# An antibody Fv against a Neisseriaceae colicin immunity protein

The surface covered by this antibody had an acidic corner, a group of aromatic and aliphatic side chains, and a long loop offering exposed backbone along with a tryptophan and an aspartate. It belonged to a colicin immunity protein from Neisseriaceae, possibly a single domain of it. All structures and binding effects described here came from prediction, not experiment.

Target sequence: MTRTELIRLGERILAAEDDEALLEDLMAQFDRHVPHPEGSSLFFYPAGWNARSGSLADYAPTAEEVVDACLAYRPVCL

Starting Fv: VH: EVQLVQSGAEVKKPGASVKVSCKASGYTFTLYAIYWVRQAPGQGLEWIGEILPHDGVTNFNEKFKSRATLTVDTSTSTAYLELSSLRSEDTAVYYCARRGRSSYWGQGTLVTVSS VL: DIQMTQSPSSLSASVGDRVTITCKASQNIYSKLAWFQQKPGKAPKGLIRSASTLLSGVPSRFSGSGSGTDFTLTISSLQPEDFATYYCQQRGSSTLTFGQGTKVEIK

This is the structural model for those sequences.
Amino acid sequence: MTRTELIRLGERILAAEDDEALLEDLMAQFDRHVPHPEGSSLFFYPAGWNARSGSLADYAPTAEEVVDACLAYRPVCL
Amino acid sequence: EVQLVQSGAEVKKPGASVKVSCKASGYTFTLYAIYWVRQAPGQGLEWIGEILPHDGVTNFNEKFKSRATLTVDTSTSTAYLELSSLRSEDTAVYYCARRGRSSYWGQGTLVTVSS
Amino acid sequence: DIQMTQSPSSLSASVGDRVTITCKASQNIYSKLAWFQQKPGKAPKGLIRSASTLLSGVPSRFSGSGSGTDFTLTISSLQPEDFATYYCQQRGSSTLTFGQGTKVEIK
């Protein structure tokens, strides 16, 4: 899946927030195509969140931000 | 439909503890933080703290940190607020709310602390 | 803690009026401000996050602006269902605080 396709999928995930069955399907699809172990959960909460990181109150990333974080997870072959 | 249903009103004496439940339904419970707000009669809103059900990690208003405990039970999709060492100024309606791009709140739980 | 001061404490307005409520933070919170509406006997309802982003299902007559320390909630044409108390909430630190509220009344 290309970066652009993942962003479109991420936008569908964000739009399906209150449709539990659709959301579950879209998140599973996203997770199959990214190396990040948190995967699609990053649409909802940041990796490794704790109280020193600040509140979750304003956590609302764009699809592009989540996709780029997921694709950047493995910079091993730099 | 997303719903947050809270436990019923409580009457407590000073020095006691209270535990308010908030049962969530209609969404994937572990994806969204739950936060707690209270409102004393005729007063404004006061934030108590938040919990992420995924791992149980919490963040508290410093005012409540020594007396408040936030927990979740993911098997029942229920969040809990426990407040200990109650005082008369803790008399308030206690609300749970779900974090997210849409606004969902419980109906509120009145806790009355009187001698 | 970051203190929030709302102005005015109350106001009277008619249906169709443009209503402006302000909120001032004691220090820079960037754009980390939310607005809430509360009717008597009801739970609060979130309206706006990140200073200007409407939550899902919120009518477009509500708008928010500002950054840094000075923030504004505007209702472009007040409707009968908009008579309520409005609160800002700062999210610029790990401890969140509300303003004291602004009551919007019919007159």
């Amino acid at each position: 899946m290309t970066r652009t396709e993942l962003i479109r999928l991420g936008e569908r995930i964000l739009a399906a927030e209150d449709d539990e069955a659709l959301l579950e399907d879209l998140m599973a699809q996203f997770d199959r195509h990214v190396p990040h172990p948190e995967g699609s959960s990053l649409f909802f909460y940041p990796a490794g969140w704790n109280a020193r990181s600040g509140s979750l109150a304003d956590y609302a990333p764009t699809a592009e931000e989540v996709v780029d974080a997921c694709l950047a997870y493995r910079p091993v072959c730099l | 439909e997303v719903q947050l249903v809270q436990s019923g009103a409580e009457v407590k004496k000073p020095g006691a503890s209270v535990k308010v439940s908030c049962k969530a339904s209609g969404y994937t419970f572990t994806l969204y933080a739950i936060y707690w707000v209270r409102q004393a009669p005729g007063q404004g809103l006061e934030w108590i703290g938040e919990i992420l059900p995924h791992d149980g990690v919490t963040n508290f208003n410093e005012k409540f940190k020594s007396r408040a405990t936030l927990t979740v039970d993911t098997s029942t999709s229920t969040a809990y607020l426990e407040l200990s060492s109650l005082r008369s100024e803790d008399t308030a309606v206690y609300y749970c709310a779900r974090r997210g791009r849409s606004s969902y709140w419980g109906q509120g739980t009145l806790v009355t602390v009187s001698s | 803690d970051i203190q929030m001061t709302q102005s005015p404490s109350s106001l009277s307005a008619s249906v169709g009026d443009r209503v402006t409520i302000t909120c001032k933070a004691s220090q820079n919170i960037y754009s980390k401000l939310a607005w809430f509406q509360q009717k008597p006997g009801k739970a609060p309802k979130g309206l706006i996050r990140s200073a200007s982003t409407l939550l899902s299902g919120v009518p477009s007559r509500f708008s928010g602006s500002g950054s840094g320390t000075d923030f504004t909630l505007t209702i472009s044409s007040l409707q009968p269902e908009d008579f309520a108390t409005y609160y800002c909430q700062q999210r610029g630190s790990s401890t969140l605080t509300f303003g004291q509220g602004t009551k919007v009344e019919i007159k």

Numbering is sequential within each chain and follows no antibody scheme. In the starting model, the heavy chain spanned target Glu17 and Asp18, the hydrophobic Met27, Phe44 and Tyr45, and the loop from Trp49 to Pro61. The light chain met that loop between Ser55 and Ala60. Each mutant was made from, and compared with, the best design up to that point, called the parent sequence.

## 1. Heavy-chain Leu52 to Gln

With glutamine in place of heavy-chain Leu52, computed binding went down sharply. This CDR-H2 leucine had nestled against target Tyr45, Trp49 and Leu56, and the mutant could not be placed on the target with confidence. A polar amide was probably a poor substitute among such hydrophobic neighbours. The leucine stayed.

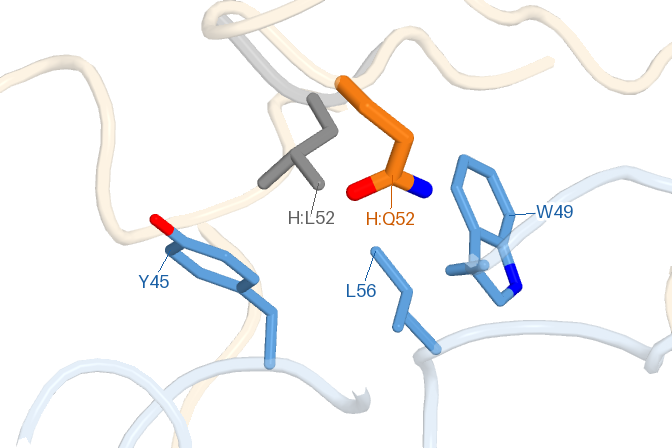
Glutamine in place of heavy-chain Leu52, overlaid on the parent pose near target Tyr45, Trp49 and Leu56, with the old side chain gray, the new one orange and target residues blue. The close-ups each come from a single predicted structure, whose polar contacts are dashed; the text goes by what most predictions agree on, which may be fewer bonds.

## 2. Heavy-chain Tyr104 to Phe

Phenylalanine in place of heavy-chain Tyr104 left predicted affinity about the same. The CDR-H3 tyrosine had hydrogen-bonded to target Asp18, whereas phenylalanine, lacking the hydroxyl, only grazed it. That bond apparently added little, and the parent sequence was kept.

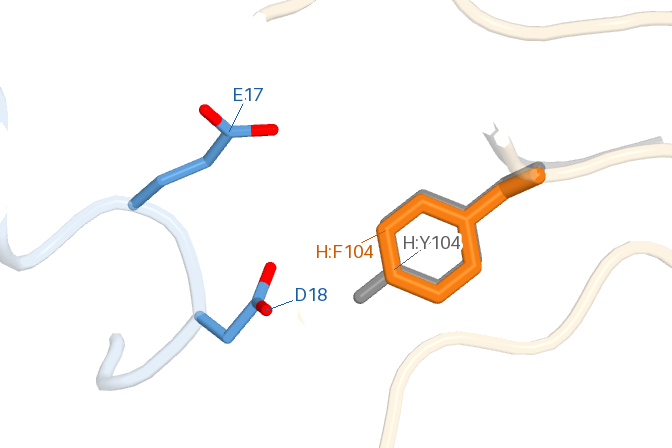
Phenylalanine in place of heavy-chain Tyr104, beside target Glu17 and Asp18.

## 3. Light-chain Ser93 to Asn

Asparagine in place of light-chain Ser93 made no clear difference to computed binding. The CDR-L3 serine had brushed target Ser55, and the asparagine found no lasting partner. Nearby, light-chain Lys32 came to rest against target Asp58, while light-chain Arg91 lost its salt bridge to that aspartate. The mutation was not carried forward.

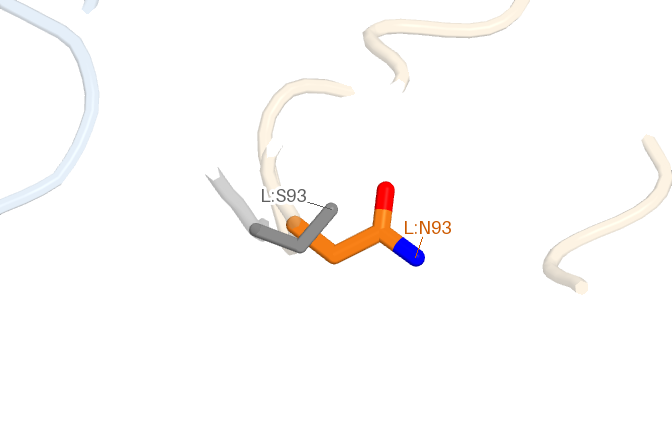
Asparagine in place of light-chain Ser93, with no target residue near enough to draw.

## 4. Light-chain Ser50 to Leu

Leucine in place of light-chain Ser50 was expected to reduce affinity greatly. The CDR-L2 serine had made only glancing contact with target Asp58, yet the mutant gave no reliable complex. So slight a contact does not explain the loss, though a larger nonpolar group may have been hard to fit beside the carboxylate. Serine was retained.

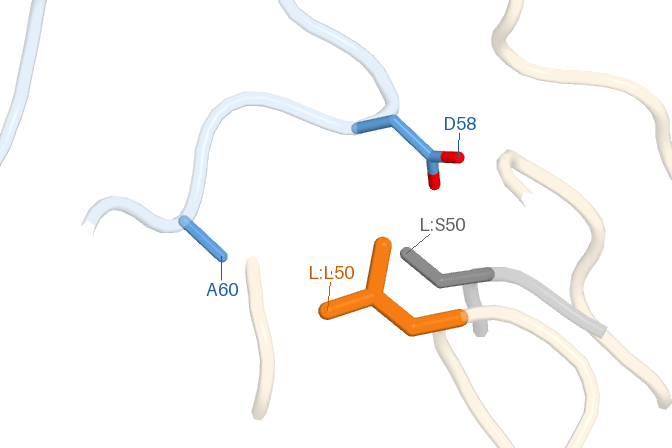
Leucine in place of light-chain Ser50, overlaid on the parent pose near target Asp58 and Ala60.

## 5. Heavy-chain Asn59 to Tyr

Tyrosine in place of heavy-chain Asn59 sent computed binding far down. The asparagine, in CDR-H2, had lain against target Trp49 and Ala51, and with tyrosine the binding position became uncertain. The ring may have needed more room than this bend of the target loop allowed. The parent sequence stood.

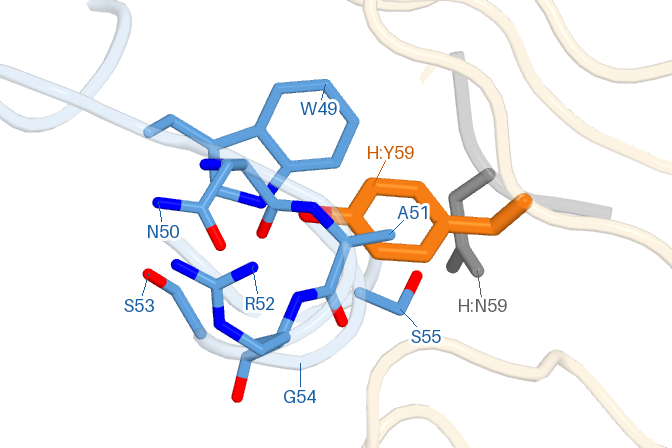
Tyrosine in place of heavy-chain Asn59, overlaid on the parent pose beside target residues Trp49 through Ser55.

## 6. Heavy-chain Arg101 to Val

For valine in place of heavy-chain Arg101, the prediction was a large reduction in affinity. This CDR-H3 arginine had packed against target Ala60 and hydrogen-bonded to the backbone of Pro61, while its own backbone bonded to target Glu17. No dependable pose emerged for the mutant, plausibly because valine has neither arginine's reach nor its side-chain donors. Arginine remained.

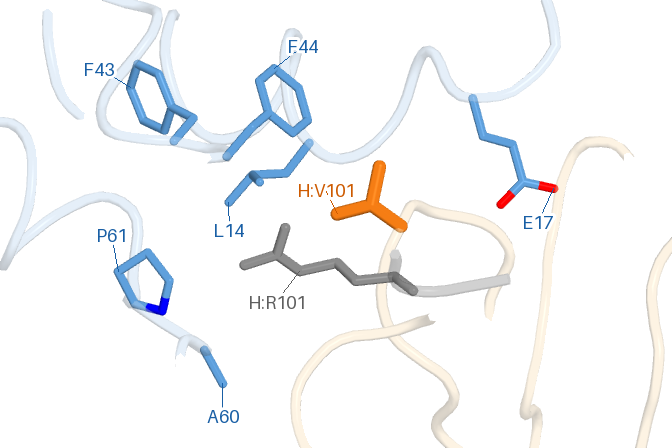
Valine in place of heavy-chain Arg101, with target Leu14, Glu17, Phe43, Phe44, Ala60 and Pro61.

## 7. Heavy-chain Leu31 to Phe

When phenylalanine was put in place of heavy-chain Leu31, computed binding went down steeply. The CDR-H1 leucine had fitted against target Met27 and Phe44, but the mutant had no convincing placement. Both side chains are hydrophobic, so size or shape was the likelier problem. The mutation was dropped.

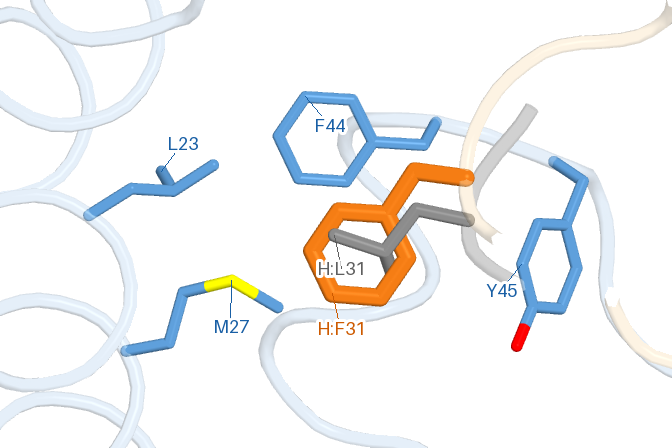
Phenylalanine in place of heavy-chain Leu31, near target Leu23, Met27, Phe44 and Tyr45.

## 8. Light-chain Ser50 to Pro

Proline in place of light-chain Ser50 was expected to reduce affinity severely. As with leucine, the serine's faint contact with target Asp58 gave way to an unreliable complex. Both replacements were larger and less polar than serine, which may have been their shared difficulty, and proline could also have strained CDR-L2. Serine again stayed.

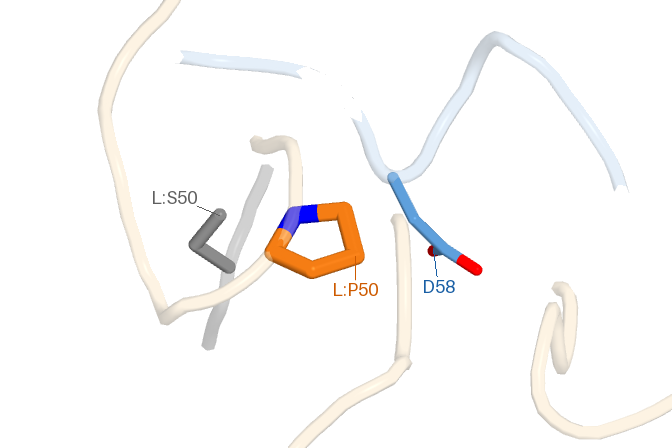
Proline in place of light-chain Ser50, beside target Asp58.

## 9. Light-chain Arg91 to Gln

With glutamine in place of light-chain Arg91, computed binding went up. The CDR-L3 arginine had packed against target Ala57 and Asp58, hydrogen-bonded to the Ala57 backbone and formed a salt bridge with Asp58. Glutamine kept only the packing on Ala57. Light-chain Lys32 now lay against target Asp58, and heavy-chain Arg101 lost contact with target Ala60.

These contacts do not readily explain a gain. Perhaps a shorter, neutral side chain was easier to bury in a site already rich in arginines. This mutant became the parent sequence.

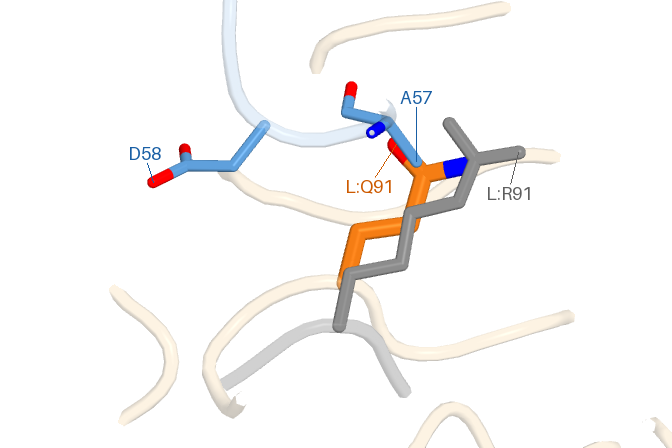
Glutamine in place of light-chain Arg91, beside target Ala57 and Asp58.

## 10. Heavy-chain Thr28 to Ser

Computed binding held roughly steady with serine in place of heavy-chain Thr28. The CDR-H1 threonine had skimmed target Glu20, and serine skimmed Glu20, Leu23 and Glu24. Neither engaged this helix closely, which probably made the methyl group unimportant. Threonine was kept.

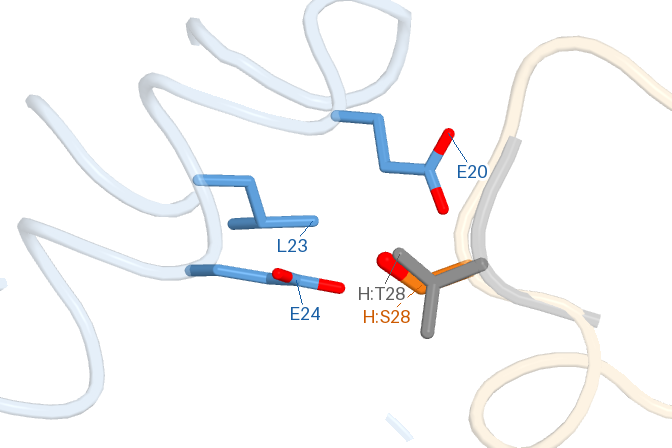
Serine in place of heavy-chain Thr28, near target Glu20, Leu23 and Glu24.

## 11. Heavy-chain Tyr32 to Phe

Phenylalanine in place of heavy-chain Tyr32 was expected to enhance affinity. The CDR-H1 ring still packed against target Glu17 and Phe44, but the hydrogen bond to the Glu17 backbone disappeared. Heavy-chain Arg99 also lost hydrogen bonds to the backbone of target Leu56 and Tyr59, which it had made in the parent sequence.

The ring therefore seemed to be the useful part, and the hydroxyl may have cost more to strip of water than its bond repaid. Phe32 joined light-chain Gln91 in the parent sequence.

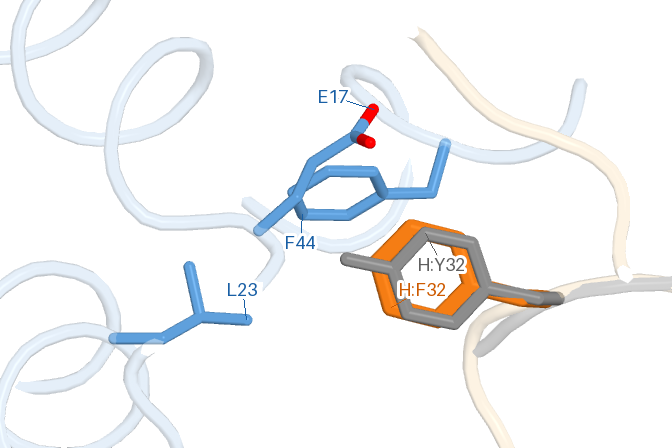
Phenylalanine in place of heavy-chain Tyr32, with target Glu17, Leu23 and Phe44.

## 12. Heavy-chain Arg99 to Leu

Leucine in place of heavy-chain Arg99 brought computed binding up. The CDR-H3 arginine had rested against target Ala57, whereas leucine made no persistent target contact. Heavy-chain Tyr35 now packed against that alanine and hydrogen-bonded to its backbone. Heavy-chain Arg101 gave up its contacts with target Glu17 and gained a hydrogen bond to the target Phe43 backbone, while heavy-chain Ser102 lost its bond to target Asp18.

The benefit appeared indirect: removing a long, charged side chain may have let its neighbours settle against the target. Leu99 was carried forward.

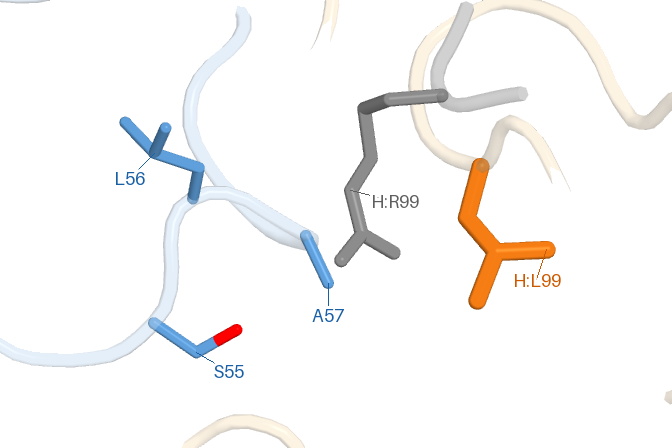
Leucine in place of heavy-chain Arg99, near target Ser55, Leu56 and Ala57.

## 13. Heavy-chain Arg101 to Leu

Leucine in place of heavy-chain Arg101 was expected to reduce affinity. In this parent sequence, the arginine packed against target Leu14 and Ala60 and hydrogen-bonded to the backbone of Phe43 and Pro61. Leucine instead lay against target Glu17, to which both it and heavy-chain Ser102 bonded through their backbones. Those contacts apparently could not replace what the long, donor-tipped side chain had supplied, and arginine was retained.

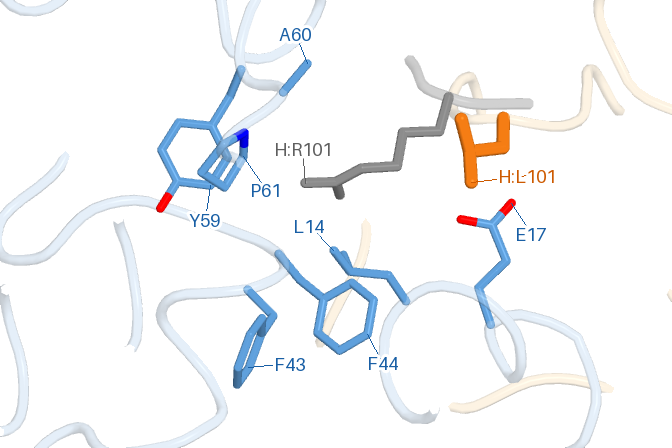
Leucine in place of heavy-chain Arg101, with target Leu14, Glu17, Phe43, Phe44 and Tyr59 through Pro61.

## 14. Heavy-chain Arg98 to Gly

Glycine in place of heavy-chain Arg98 took computed binding down a long way. From the base of CDR-H3, the arginine had formed salt bridges with target Glu17 and Asp18. Glycine made no stable contact, and the antibody adopted a different pose. The charge pairing probably anchored the original orientation, although glycine might also have loosened the loop. The mutation was discarded.

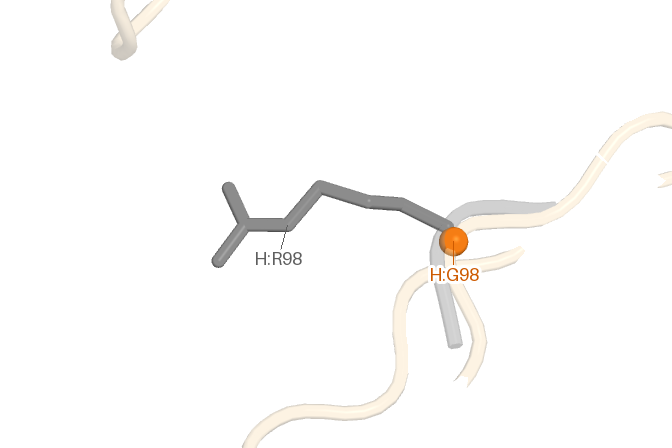
Glycine in place of heavy-chain Arg98, with the parent binder overlaid on the mutant's pose and no target residue near enough to draw.

## 15. Light-chain Ser94 to His

Histidine in place of light-chain Ser94 was expected to leave affinity essentially unchanged. Both residues, in CDR-L3, made only light contact with target Ala51, Gly54 and Ser55. This edge of the interface seemed to have room for a ring but little for it to grip. The parent sequence was kept.

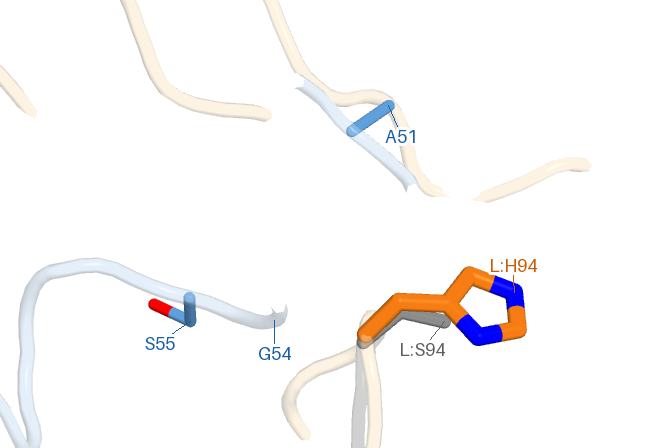
Histidine in place of light-chain Ser94, near target Ala51, Gly54 and Ser55.

## 16. Light-chain Ser31 to Asn

With asparagine in place of light-chain Ser31, computed binding scarcely moved. Neither side chain at this CDR-L1 position touched the target consistently, so swapping small polar residues presumably had little to act on. Serine remained.

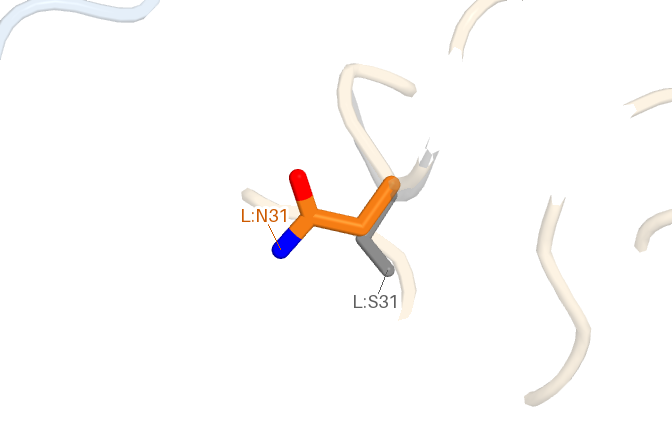
Asparagine in place of light-chain Ser31, with no target residue within drawing range.

## 17. Heavy-chain Arg101 to Tyr

Computed binding went down with tyrosine in place of heavy-chain Arg101. The packing on target Leu14 and Ala60 and the bonds to the backbone of target Phe43 and Pro61 were lost, and tyrosine established nothing lasting in return. Together with valine and leucine, this suggested that the site needed a long, flexible hydrogen-bond donor, and that bulk alone would not do. Arginine stayed.

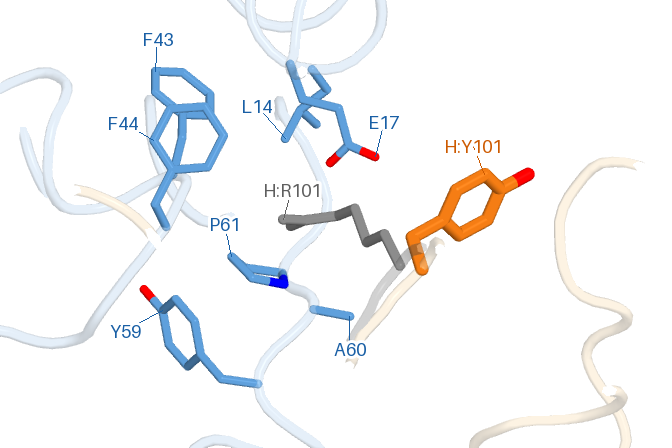
Tyrosine in place of heavy-chain Arg101, with target Leu14, Glu17, Phe43, Phe44 and Tyr59 through Pro61.

## 18. Heavy-chain Glu50 to Asn

Asparagine in place of heavy-chain Glu50 was expected to reduce affinity. The CDR-H2 glutamate had packed against target Trp49 and Ser55 and hydrogen-bonded to Ser55 and the Leu56 backbone. Asparagine merely brushed Trp49, and light-chain Leu96 lost its packing on target Ala57. The shorter, neutral amide probably could not reach the donors that the carboxylate had engaged. Glutamate was kept.

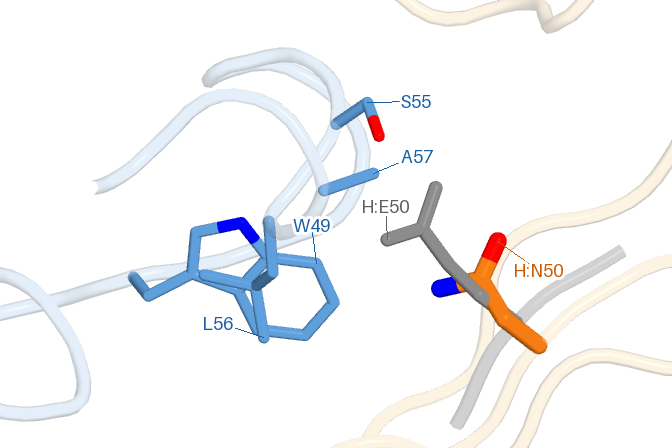
Asparagine in place of heavy-chain Glu50, beside target Trp49, Ser55, Leu56 and Ala57.

## What this target wants from a binder

The best design was mutant 12, which combined light-chain Gln91 with heavy-chain Phe32 and Leu99. Its computed binding was far above that of the starting Fv, and its interface was predicted with confidence.

Final Fv: VH: EVQLVQSGAEVKKPGASVKVSCKASGYTFTLFAIYWVRQAPGQGLEWIGEILPHDGVTNFNEKFKSRATLTVDTSTSTAYLELSSLRSEDTAVYYCARLGRSSYWGQGTLVTVSS VL: DIQMTQSPSSLSASVGDRVTITCKASQNIYSKLAWFQQKPGKAPKGLIRSASTLLSGVPSRFSGSGSGTDFTLTISSLQPEDFATYYCQQQGSSTLTFGQGTKVEIK

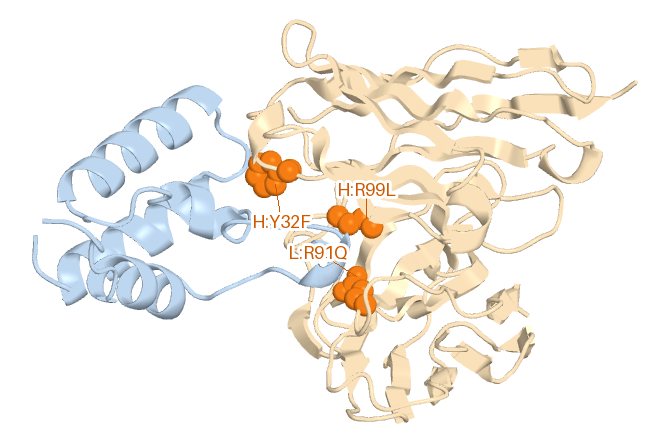
The final complex, with the target pale blue, the binder pale orange and side chains differing from the start shown as orange spheres.

The predictions favored polar side chains with the reach to meet specific partners. Heavy-chain Arg98 paired with target Glu17 and Asp18, heavy-chain Arg101 reached the backbone of target Phe43 and Pro61, and heavy-chain Glu50 held target Ser55 and Leu56. Every replacement tried at these positions reduced predicted affinity.

On the hydrophobic surface, they favored close-fitting nonpolar residues: heavy-chain Leu31 against target Met27 and Phe44, heavy-chain Phe32 against target Phe44 and Glu17, and heavy-chain Leu52 against target Tyr45, Trp49 and Leu56. Around target Ala57, neutral residues at light-chain 91 and heavy-chain 99 were preferred to arginine, even at the price of a salt bridge. Heavy-chain 28 and 104 and light-chain 31, 93 and 94 tolerated the changes tried without clear benefit.

The predictions argued against a polar amide at heavy-chain 52, aromatic bulk at heavy-chain 31 or 59, and larger nonpolar residues in place of light-chain Ser50, where a small polar side chain was favored despite hardly touching the target.